# Substitutions in a minibinder against a yeast MAP kinase kinase

The binder covered a surface of short helices and loops in the C-terminal part of a mitogen-activated protein kinase kinase from Saccharomycetales. All structures and binding effects described here are model predictions, not experimental findings.

Target sequence: MENNDSMNMDIDEELTTSMNNNNNTQQQVDSVEEVDSFSTKHHLEQLTPYDWHLLANSNKIVEISKLGEGNGGSVSKCYLPDLLPNKQIFALKLIITDSNPDIQKQIFRELEVSRKCQHPNIVKYYGTFLLEKQSMIGISMEYMDGKSLDSIYKEVLKRDKTNRINEKVLGKIANSILNGLDYLHSKNIIHRDIKPSNILLDTKGNVKLCDFGVSGEAVNSFASTFVGTQYYMAPERITGGNYSISSDIWSLGMSLLEVANGDFPIVSSLGPIEVVEMISRSHLELKDFEEDNIYWSNEFKAFISKCLIKDYRRRPKPGDLLASDEWCLIQSKEKVRMDKFVKVVWELNE

Starting design: SDDDEEELIIMFFFFIIFMYERSDEIDARYFRREFFRFLREFGSRYDLSDDAYRRLARRMERLLRRFGLDRFLPRDLDILYEARRYRRR

Backbone model:
């Protein structure tokens, strides 16, 4: 164990590249007691993988509330009481994983992609750490206080079933997500899990993607079933075909279709043949709700149709849509107070 | 045509997703009935070449195995043979 004052680096290579330790060793049992170097840091982004390891294994992460739970893990709103200035809120995702170190290491490598991405439409990831005794992996990330698009559209309908999210709001969301996807694809990252619950907003009006670049079995286990969520997946991804960066466009199209229509487009009371008929005959289309006075532009309908082109080779890429799709171009020029939209949804007086 | 083959496998993909979501609620008798109904209903709708049927059968087998739904079908089922039974002429 000791040496010092440089850290013992048998943990992993990330710790040796950060150089943020400066240690002392009194109360042993306690390879996790060294947080002294972190006390001079002011922002979550300055914390190293070793800092997160120490904080997690010394119970220094304070949970404010649960944001979600499932069989595969949890997400919580958290802060660090020892970080100066305090009150920097973050989201902590805990994923139940295999106790096998090789599987854990694979998951760590997949998650490092998230930490390297910096874009206004990509949720910022601060660090990852291992809770070995609990066979869990922790992921700290930017807290998005406007919640997911899934929660948002459901709240809109809960208050007034005849209401829908305004097309100009959806246009800003689509343009934001397309910019995030274009960035990821420029780095050869396919998101693979676009859906309304992975599109997050904040009260400042930012729109961001989360949970991208991950394909490990253990990470997918916290979404432990495919119930109700597999219809976002592009057909080519499941058939074992050649899925590509345009596969994320299918998932975006399905997500926006669901959100605009106000429900998932598949009626579970039908039998499997009838559901297949409904989906495959291009009944995946954006529709007006005349009784509720909801009318979508032809440009929006055309955008959705382009996203849902079944042949992935003909389906556009994010950059193509941003550059030339008429709806995207129109919506990019709209001035939308996304911050006010989010605050109205959650009844926040400011 | 190749477009017809792609449409049919996409339809089968959604059939698989529907069944997978309910796999704890269904039994082999229900799955077999609906699987063969799928073949009858959609196999007669398209005029596919022999090569298209062979590719289709292999792709269907992969989807069944990937989702563990092959456990509901007879062990010795020949999907290529069953898919061809519903071909027009």
């Amino acid at each position: 164990m000791e040496n010092n004052d440089s850290m013992n680096m048998d943990i992993d290579e990330e710790l040796t590249t950060s150089m943020n330790n400066n240690n002392n060793t009194q109360q042993q049992v306690d390879s996790v007691e060294e947080v002294d170097s972190f006390s001079t840091k002011h922002h979550l982004e300055q914390l190293t993988p070793y800092d997160w390891h120490l904080l997690a294994n010394s119970n220094k992460i304070v949970e404010i509330s649960k944001l979600g739970e499932g069989n595969g893990g949890s997400v919580s709103k958290c802060y660090l009481p020892d970080l100066l200035p305090n009150k920097q809120i973050f989201a902590l995702k805990l994923i139940i994983t295999d106790s096998n170190p090789d599987i854990q290491k694979q998951i760590f490598r997949e998650l490092e992609v998230s930490r390297k991405c910096q874009h206004p439409n990509i949720v910022k990831y601060y660090g990852t750490f291992l809770l070995e005794k609990q066979s869990m992996i922790g992921i700290s990330m930017e807290y998005m206080d406007g919640k997911s698009l899934d929660s948002i559209y459901k709240e809109v309908l809960k208050r007034d079933k005849t209401n829908r999210i305004n097309e100009k709001v959806l246009g800003k969301i689509a343009n934001s997500i397309l910019n995030g996807l274009d960035y990821l694809h420029s780095k050869n990252i396919i998101h693979r899990d676009i859906k309304p619950s992975n599109i997050l907003l904040d009260t400042k009006g930012n729109v961001k993607l989360c949970d991208f670049g991950v394909s490990g079995e253990a990470v997918n286990s916290f979404a432990s079933t495919f119930v109700g969520t597999q219809y976002y997946m592009a057909p080519e991804r499941i058939t074992g075909g050649n899925y590509s960066i345009s596969s994320d466009i299918w998932s975006l199209g399905m997500s926006l279709l669901e959100v605009a229509n106000g429900d998932f487009p598949i009626v579970s009371s039908l039998g499997p043949i009838e559901v297949v008929e409904m989906i495959s005959r291009s009944h995946l289309e954006l529709k007006d709700f005349e009784e509720d006075n909801i009318y979508w532009s032809n440009e929006f309908k055309a955008f959705i149709s382009k996203c849902l082109i079944k042949d992935y080779r003909r389906r556009p890429k994010p950059g193509d849509l941003l550059a030339s799709d008429e709806w995207c171009l129109i919506q990019s020029k709209e001035k939308v107070r996304m911050d006010k939209f989010v605050k109205v949804v959650w009844e926040l007086n400011e | 045509s190749d477009d017809d083959e792609e449409e049919l496998i996409i339809m089968f993909f959604f059939f698989i997703i529907f069944m997978y979501e309910r796999s704890d609620e269904i039994d082999a008798r229900y799955f077999r009935r609906e699987f063969f109904r799928f073949l009858r209903e959609f196999g007669s709708r398209y005029d596919l070449s022999d090569d298209a049927y062979r590719r289709l059968a292999r792709r269907m087998e992969r989807l069944l195995r990937r989702f563990g739904l092959d456990r509901f079908l007879p062990r010795d089922l020949d999907i290529l043979y069953e898919a061809r039974r519903y071909r027009r002429r």

The starting design, a helical protein of 89 residues, could not be placed on the target with confidence. Below, residues numbered above 200 belong to the target and all others to the binder.

## Helices 1 and 2 of the binder

The design carrying I10Y/F18I was predicted to bind the target more readily than the start. It took up a defined position, with two helix 1 residues at the interface: Tyr10 lay against the target's Pro235 and Ile238, and Ile18 against Pro272 and Val275. An aromatic ring and a branched aliphatic side chain plausibly suited these nonpolar patches, although their contributions could not be separated. Both substitutions were carried forward.

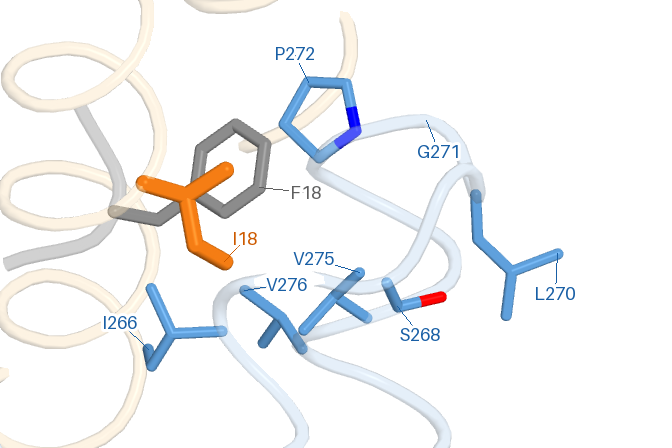
F18I is shown with target residues including Ile266, Pro272 and Val275, with the old side chain in gray, the new one in orange and the target in blue. The close-ups each come from a single predicted structure, whose polar contacts are dashed; only those that persist from model to model count as bonds in the text.

Against the target, the R45H variant was predicted to perform worse than the best design so far. Arg45, in helix 2, had formed a salt bridge with the target's Glu277, whereas histidine made no lasting contact, probably because it is shorter and mostly uncharged. The binder's Glu41 gained packing on Ile273, but Arg22 lost its hydrogen bond to the Ser268 backbone. Arg45 was retained.

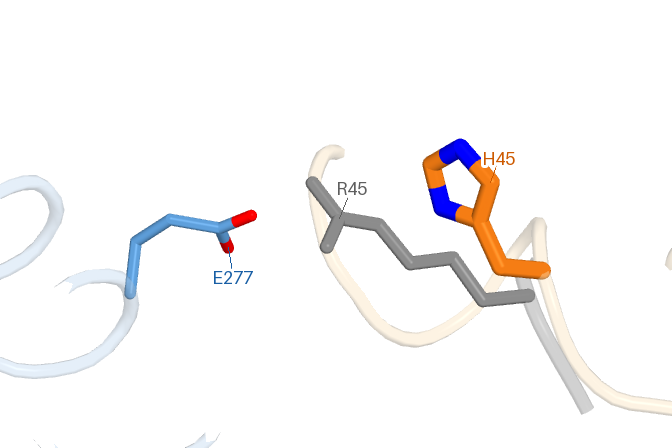
R45H is shown with the target's Glu277.

Once E6M/F15N was made, the modelled interaction was severely undermined. In helix 1, Glu6 had touched and hydrogen-bonded to the target's Thr239, and Phe15 had rested on Pro272 and Ile273. The variant had no reliable placement. Putting a small polar amide over a hydrophobic patch was a plausible cause, but the effect of Met6 was not tested alone. Neither substitution was kept.

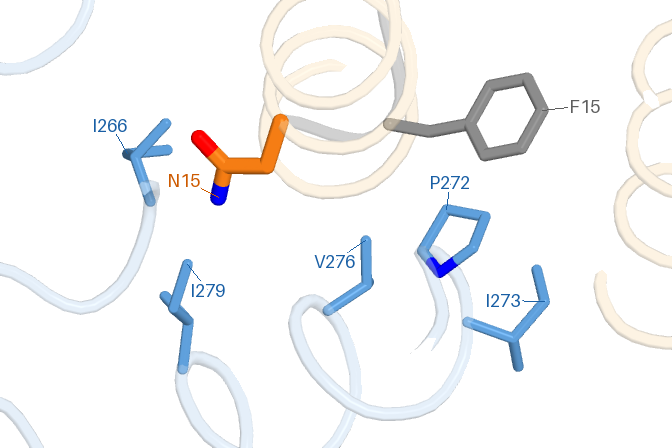
F15N is overlaid on the earlier design's pose, near the target's Ile266, Pro272, Ile273, Val276 and Ile279.

Y20F/F38M gave a far worse prediction than the best design so far and was discarded. Tyr20, in helix 1, had made no consistent target contact, while Phe38, in helix 2, had lain against Ile273. With the tyrosine hydroxyl removed and the Phe38 ring replaced by a flexible chain, the binding position became uncertain. The contacts did not show which change was responsible.

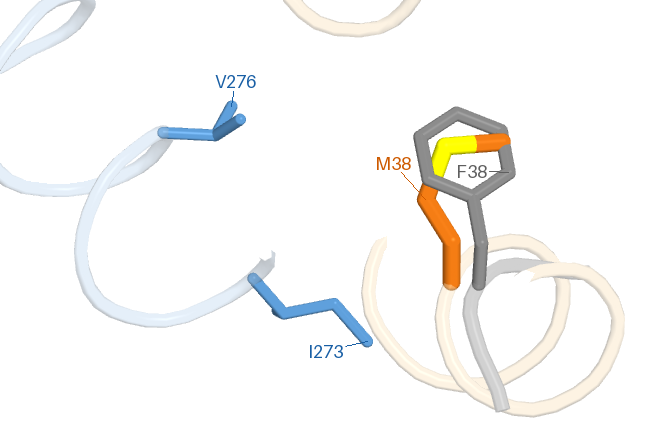
F38M is shown with the target's Ile273 and Val276.

## Helices 1 and 3 around the target's Ile238

With E6T/L63G introduced, the predicted affinity rose. Thr6 gave up the glutamate's contacts with the target's Thr239 and only grazed Lys310. In helix 3, Leu63 had made no stable contact, and Gly63 just reached Ile238.

The larger differences lay elsewhere in helix 1. Tyr10 exchanged Ile238 for Lys310, Phe13 exchanged Gln230 for Met233 and Ala234, and Phe14 left Tyr231. The smaller residues may have let the binder settle differently, though neither could be credited alone. This became the best design so far.

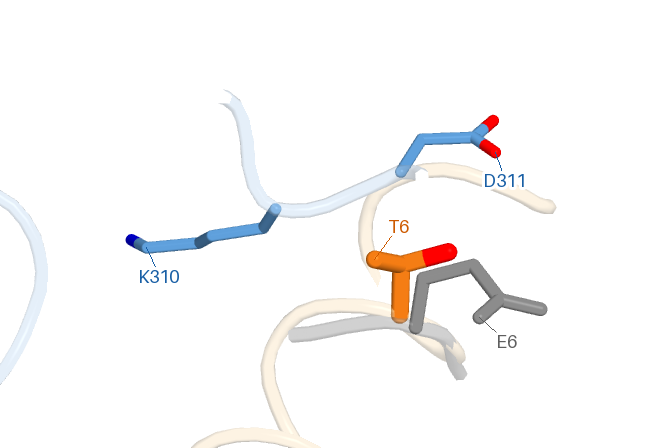
E6T is shown near the target's Lys310 and Asp311, with the old binder overlaid on the new pose.

The complex formed with the binder bearing F67V was predicted to be about as tight as with the best design so far. Phe67, in helix 3, had spanned the target's Phe226, Gln230, Met233 and Ile238, of which valine reached only Phe226. Phe13 also lost Met233, while Arg59 traded packing on Thr239 for a hydrogen bond to its backbone. The broad coverage of the ring was apparently dispensable when a smaller hydrophobic residue took its place. With no gain, Phe67 stayed.

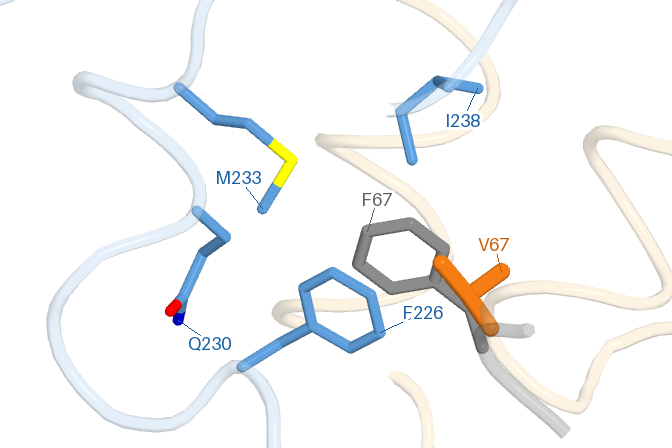
F67V is shown with the target's Phe226, Gln230, Met233 and Ile238.

The R45P/F67H design was expected to bind far less readily and was not kept. No dependable pose remained to show the Arg45 salt bridge to Glu277 or the packing at position 67. Proline carries no charge and could have distorted helix 2, while histidine brought polarity to a largely nonpolar site. Either could have contributed.

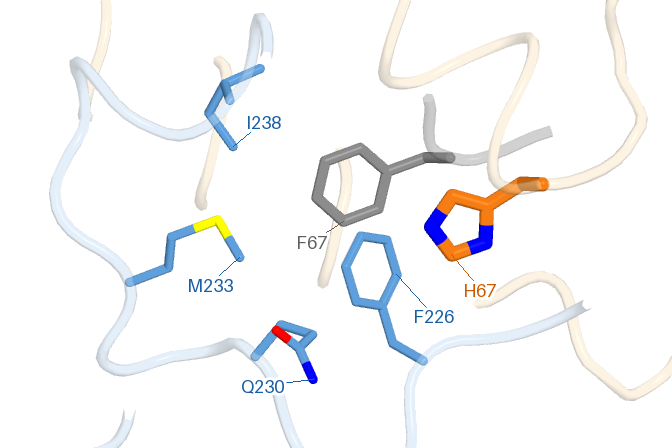
F67H is overlaid on the earlier design's pose, beside the target's Phe226, Gln230, Met233 and Ile238.

The F13W/G63A/R66K variant performed far worse in the model than the best design so far. Phe13 had fitted against the target's Met233, Ala234, Pro235 and Ile238, with Gly63 at the edge of Ile238. Arg66, in helix 3, had packed on Phe226 and Gly240 despite the nearby positive charge of Arg237.

None of the replacements held a steady contact. Phe14 also lost Ile266 and Leu284, and Ile16 lost Ile238. Added bulk at positions 13 and 63 may have displaced the binder, but the lysine could not be excluded as a cause. All three were dropped.

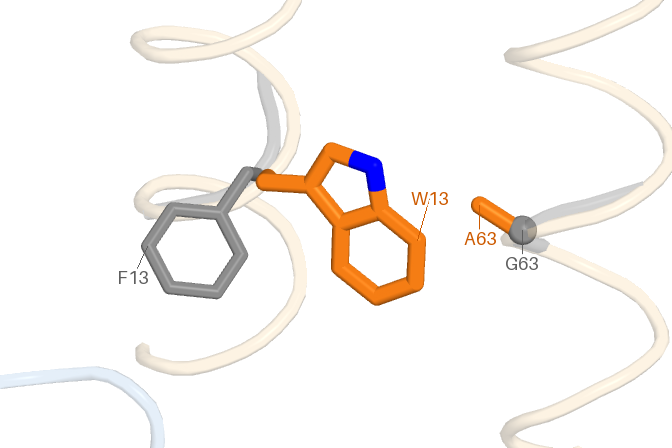
F13W and G63A are shown with the old binder overlaid on the new pose, and no target residue lies close enough to be drawn.

Once I9F was made, the predicted interaction was strengthened. Ile9, in helix 1, had not consistently reached the target, whereas phenylalanine lay against Pro235, Ile238 and Thr239. The longer reach and flat face of the ring probably extended the buried nonpolar surface, outweighing the loss of Arg59 packing on Thr239. Phe9 was carried forward.

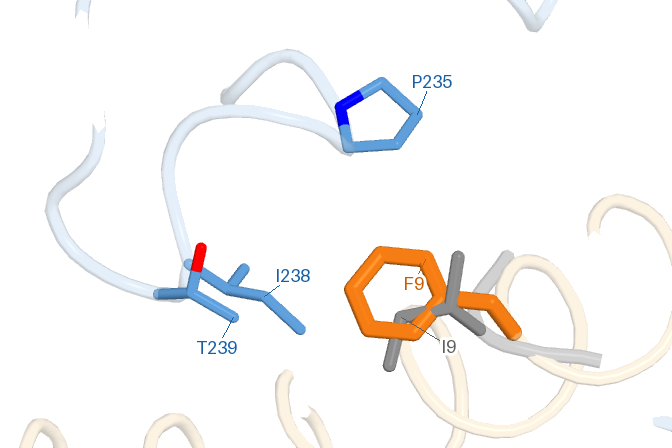
I9F is shown with the target's Pro235, Ile238 and Thr239.

## The target's Pro272 helix and neighbouring surfaces

I18V/Y20W produced a worse prediction than the best design so far and was set aside. Val18 touched the target's Pro272 and Val275, as isoleucine had. Trp20 touched Phe226 and Gln230, which Tyr20 had also come to contact by this stage. The unchanged partners left the decline unexplained.

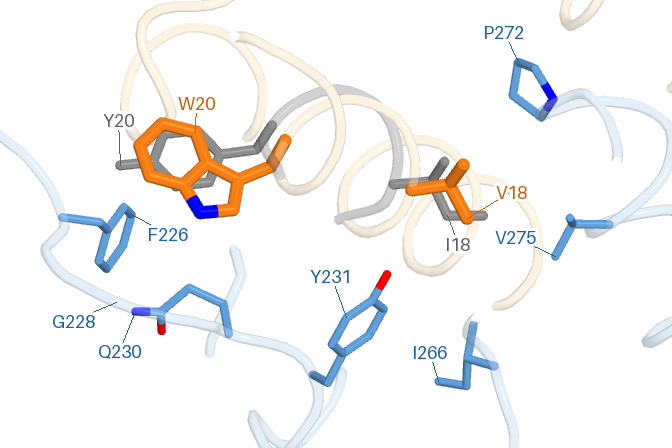
I18V and Y20W are shown with target residues including Phe226, Gln230, Pro272 and Val275.

With E34Q/E41R/A83V introduced, the computed affinity increased. In helix 2, Gln34 kept the glutamate's packing on the target's Pro272. Glu41 had only brushed Ile273, but Arg41 packed against it and formed a salt bridge with Glu277. Position 83, in helix 4, had no steady target contact before or after.

Elsewhere, Phe14 gained Trp250 and Arg62 gained a hydrogen bond to the Thr239 backbone, while Phe38 lost its packing on Ile273 and Arg66 lost a salt bridge to Glu217. A more positive helix 2 plausibly suited the acidic residues facing it, though no substitution was isolated. All three were carried forward.

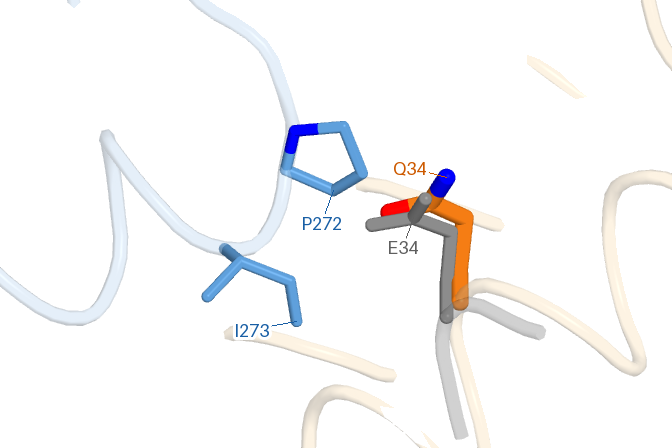
E34Q is shown with the target's Pro272 and Ile273.

The complex with the binder bearing I18V/R22Q was predicted to be much looser than with the best design so far. Ile18 now also reached the target's Ile266, a contact that valine lacked. Arg22, in helix 1, had hydrogen-bonded to the backbone of Ser268 and Leu270, which the shorter glutamine scarcely reached. Tyr20 lost its hydrogen bond to the Phe226 backbone and its packing on Gln230, and Glu21 lost its packing on Thr229. This end of the helix appeared to have loosened, and both substitutions were dropped.

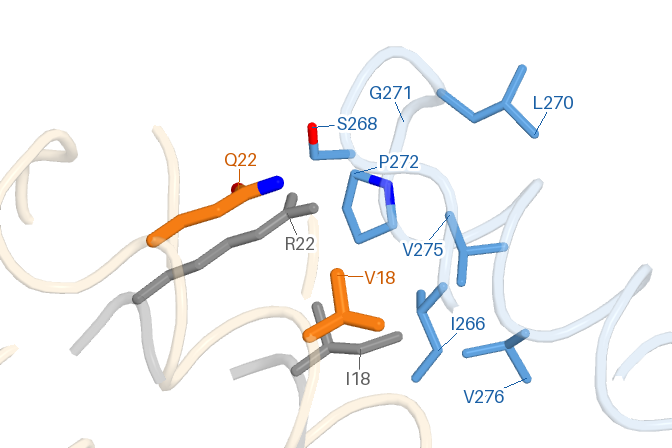
I18V and R22Q are shown with target residues including Ile266, Ser268, Leu270, Pro272 and Val275.

The E7Q/F13M/F38M design was predicted to bind far less readily and was also discarded. In helix 1, neutral Gln7 could not reproduce the Glu7 salt bridge with the target's Lys310, and Met13 kept only Ile238 from the pocket that Phe13 had filled. Met38 packed on Ile273, which Phe38 had by then only skimmed. Phe9 shifted from Ile238 to Pro235 and Ile17 gained Ile238, but Phe14 lost Ile266 and Leu284. Lost charge pairing and poorer aromatic packing could both have contributed.

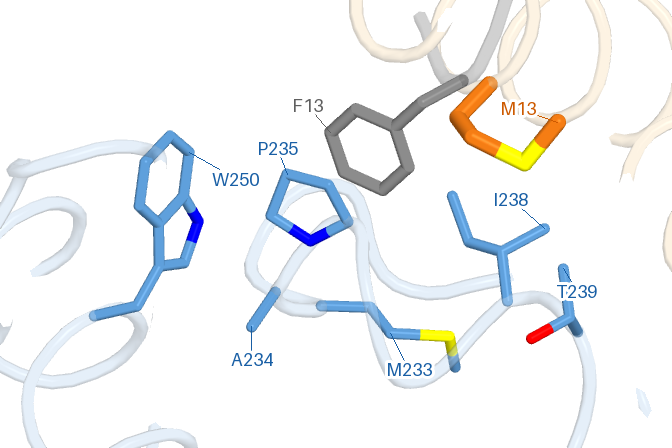
F13M is shown with the target's Met233, Ala234, Pro235, Ile238, Thr239 and Trp250.

The F42N variant was computed to perform far worse than the best design so far. Phe42, in helix 2, had covered the target's Ile273, Val276 and Glu277, whereas asparagine made no persistent contact. Phe38 regained packing on Ile273 without making up the loss. As a single substitution, this pointed directly to the value of a large hydrophobic side chain at position 42, and Phe42 was retained.

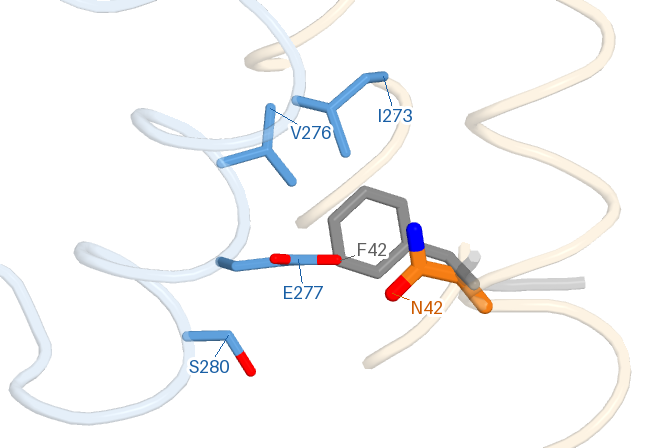
F42N is shown with the target's Ile273, Val276, Glu277 and Ser280.

## The interface as a whole

The best design overall carried E6T/I9F/I10Y/F18I/E34Q/E41R/L63G/A83V. It was predicted to bind far better than the start, with a confidently modelled interface.

Final design: SDDDETELFYMFFFFIIIMYERSDEIDARYFRRQFFRFLRRFGSRYDLSDDAYRRLARRMERGLRRFGLDRFLPRDLDILYEVRRYRRR

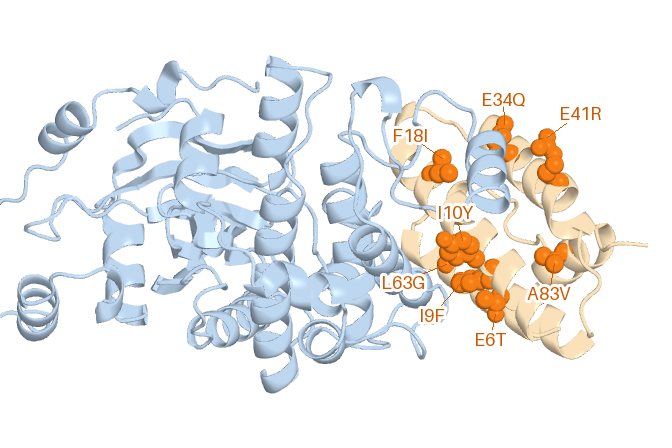
The whole final complex is shown with the target in pale blue, the binder in pale orange and the side chains that differ from the start as orange spheres.

The predictions favored a hydrophobic face on binder helix 1. Phe9, Tyr10 and Phe13 covered the target's Pro235 and Ile238 region, Phe14 reached Trp250, Ile266, Ile279 and Leu284, and Phe15 and Ile18 lay on the helix bearing Pro272. Phe42 extended this cover from helix 2, while position 67 accepted either phenylalanine or valine.

Around this core, the predictions favored long polar side chains: arginine at 41 and 45 facing the target's Glu277, Arg22 reaching the Ser268 and Leu270 backbone, and Glu7 facing Lys310. Single substitutions supported Phe9, Phe42 and Arg45 most directly, while the other preferences rested on combined changes or on contacts alone.

The changes to avoid, according to the predictions, were small polar residues in place of the interface phenylalanines and shorter or neutral residues in place of those that paired charges with the target. Designs that replaced Phe13, Tyr20 or Phe38, or shortened Ile18 to valine, also fared poorly, although always in combination with other substitutions.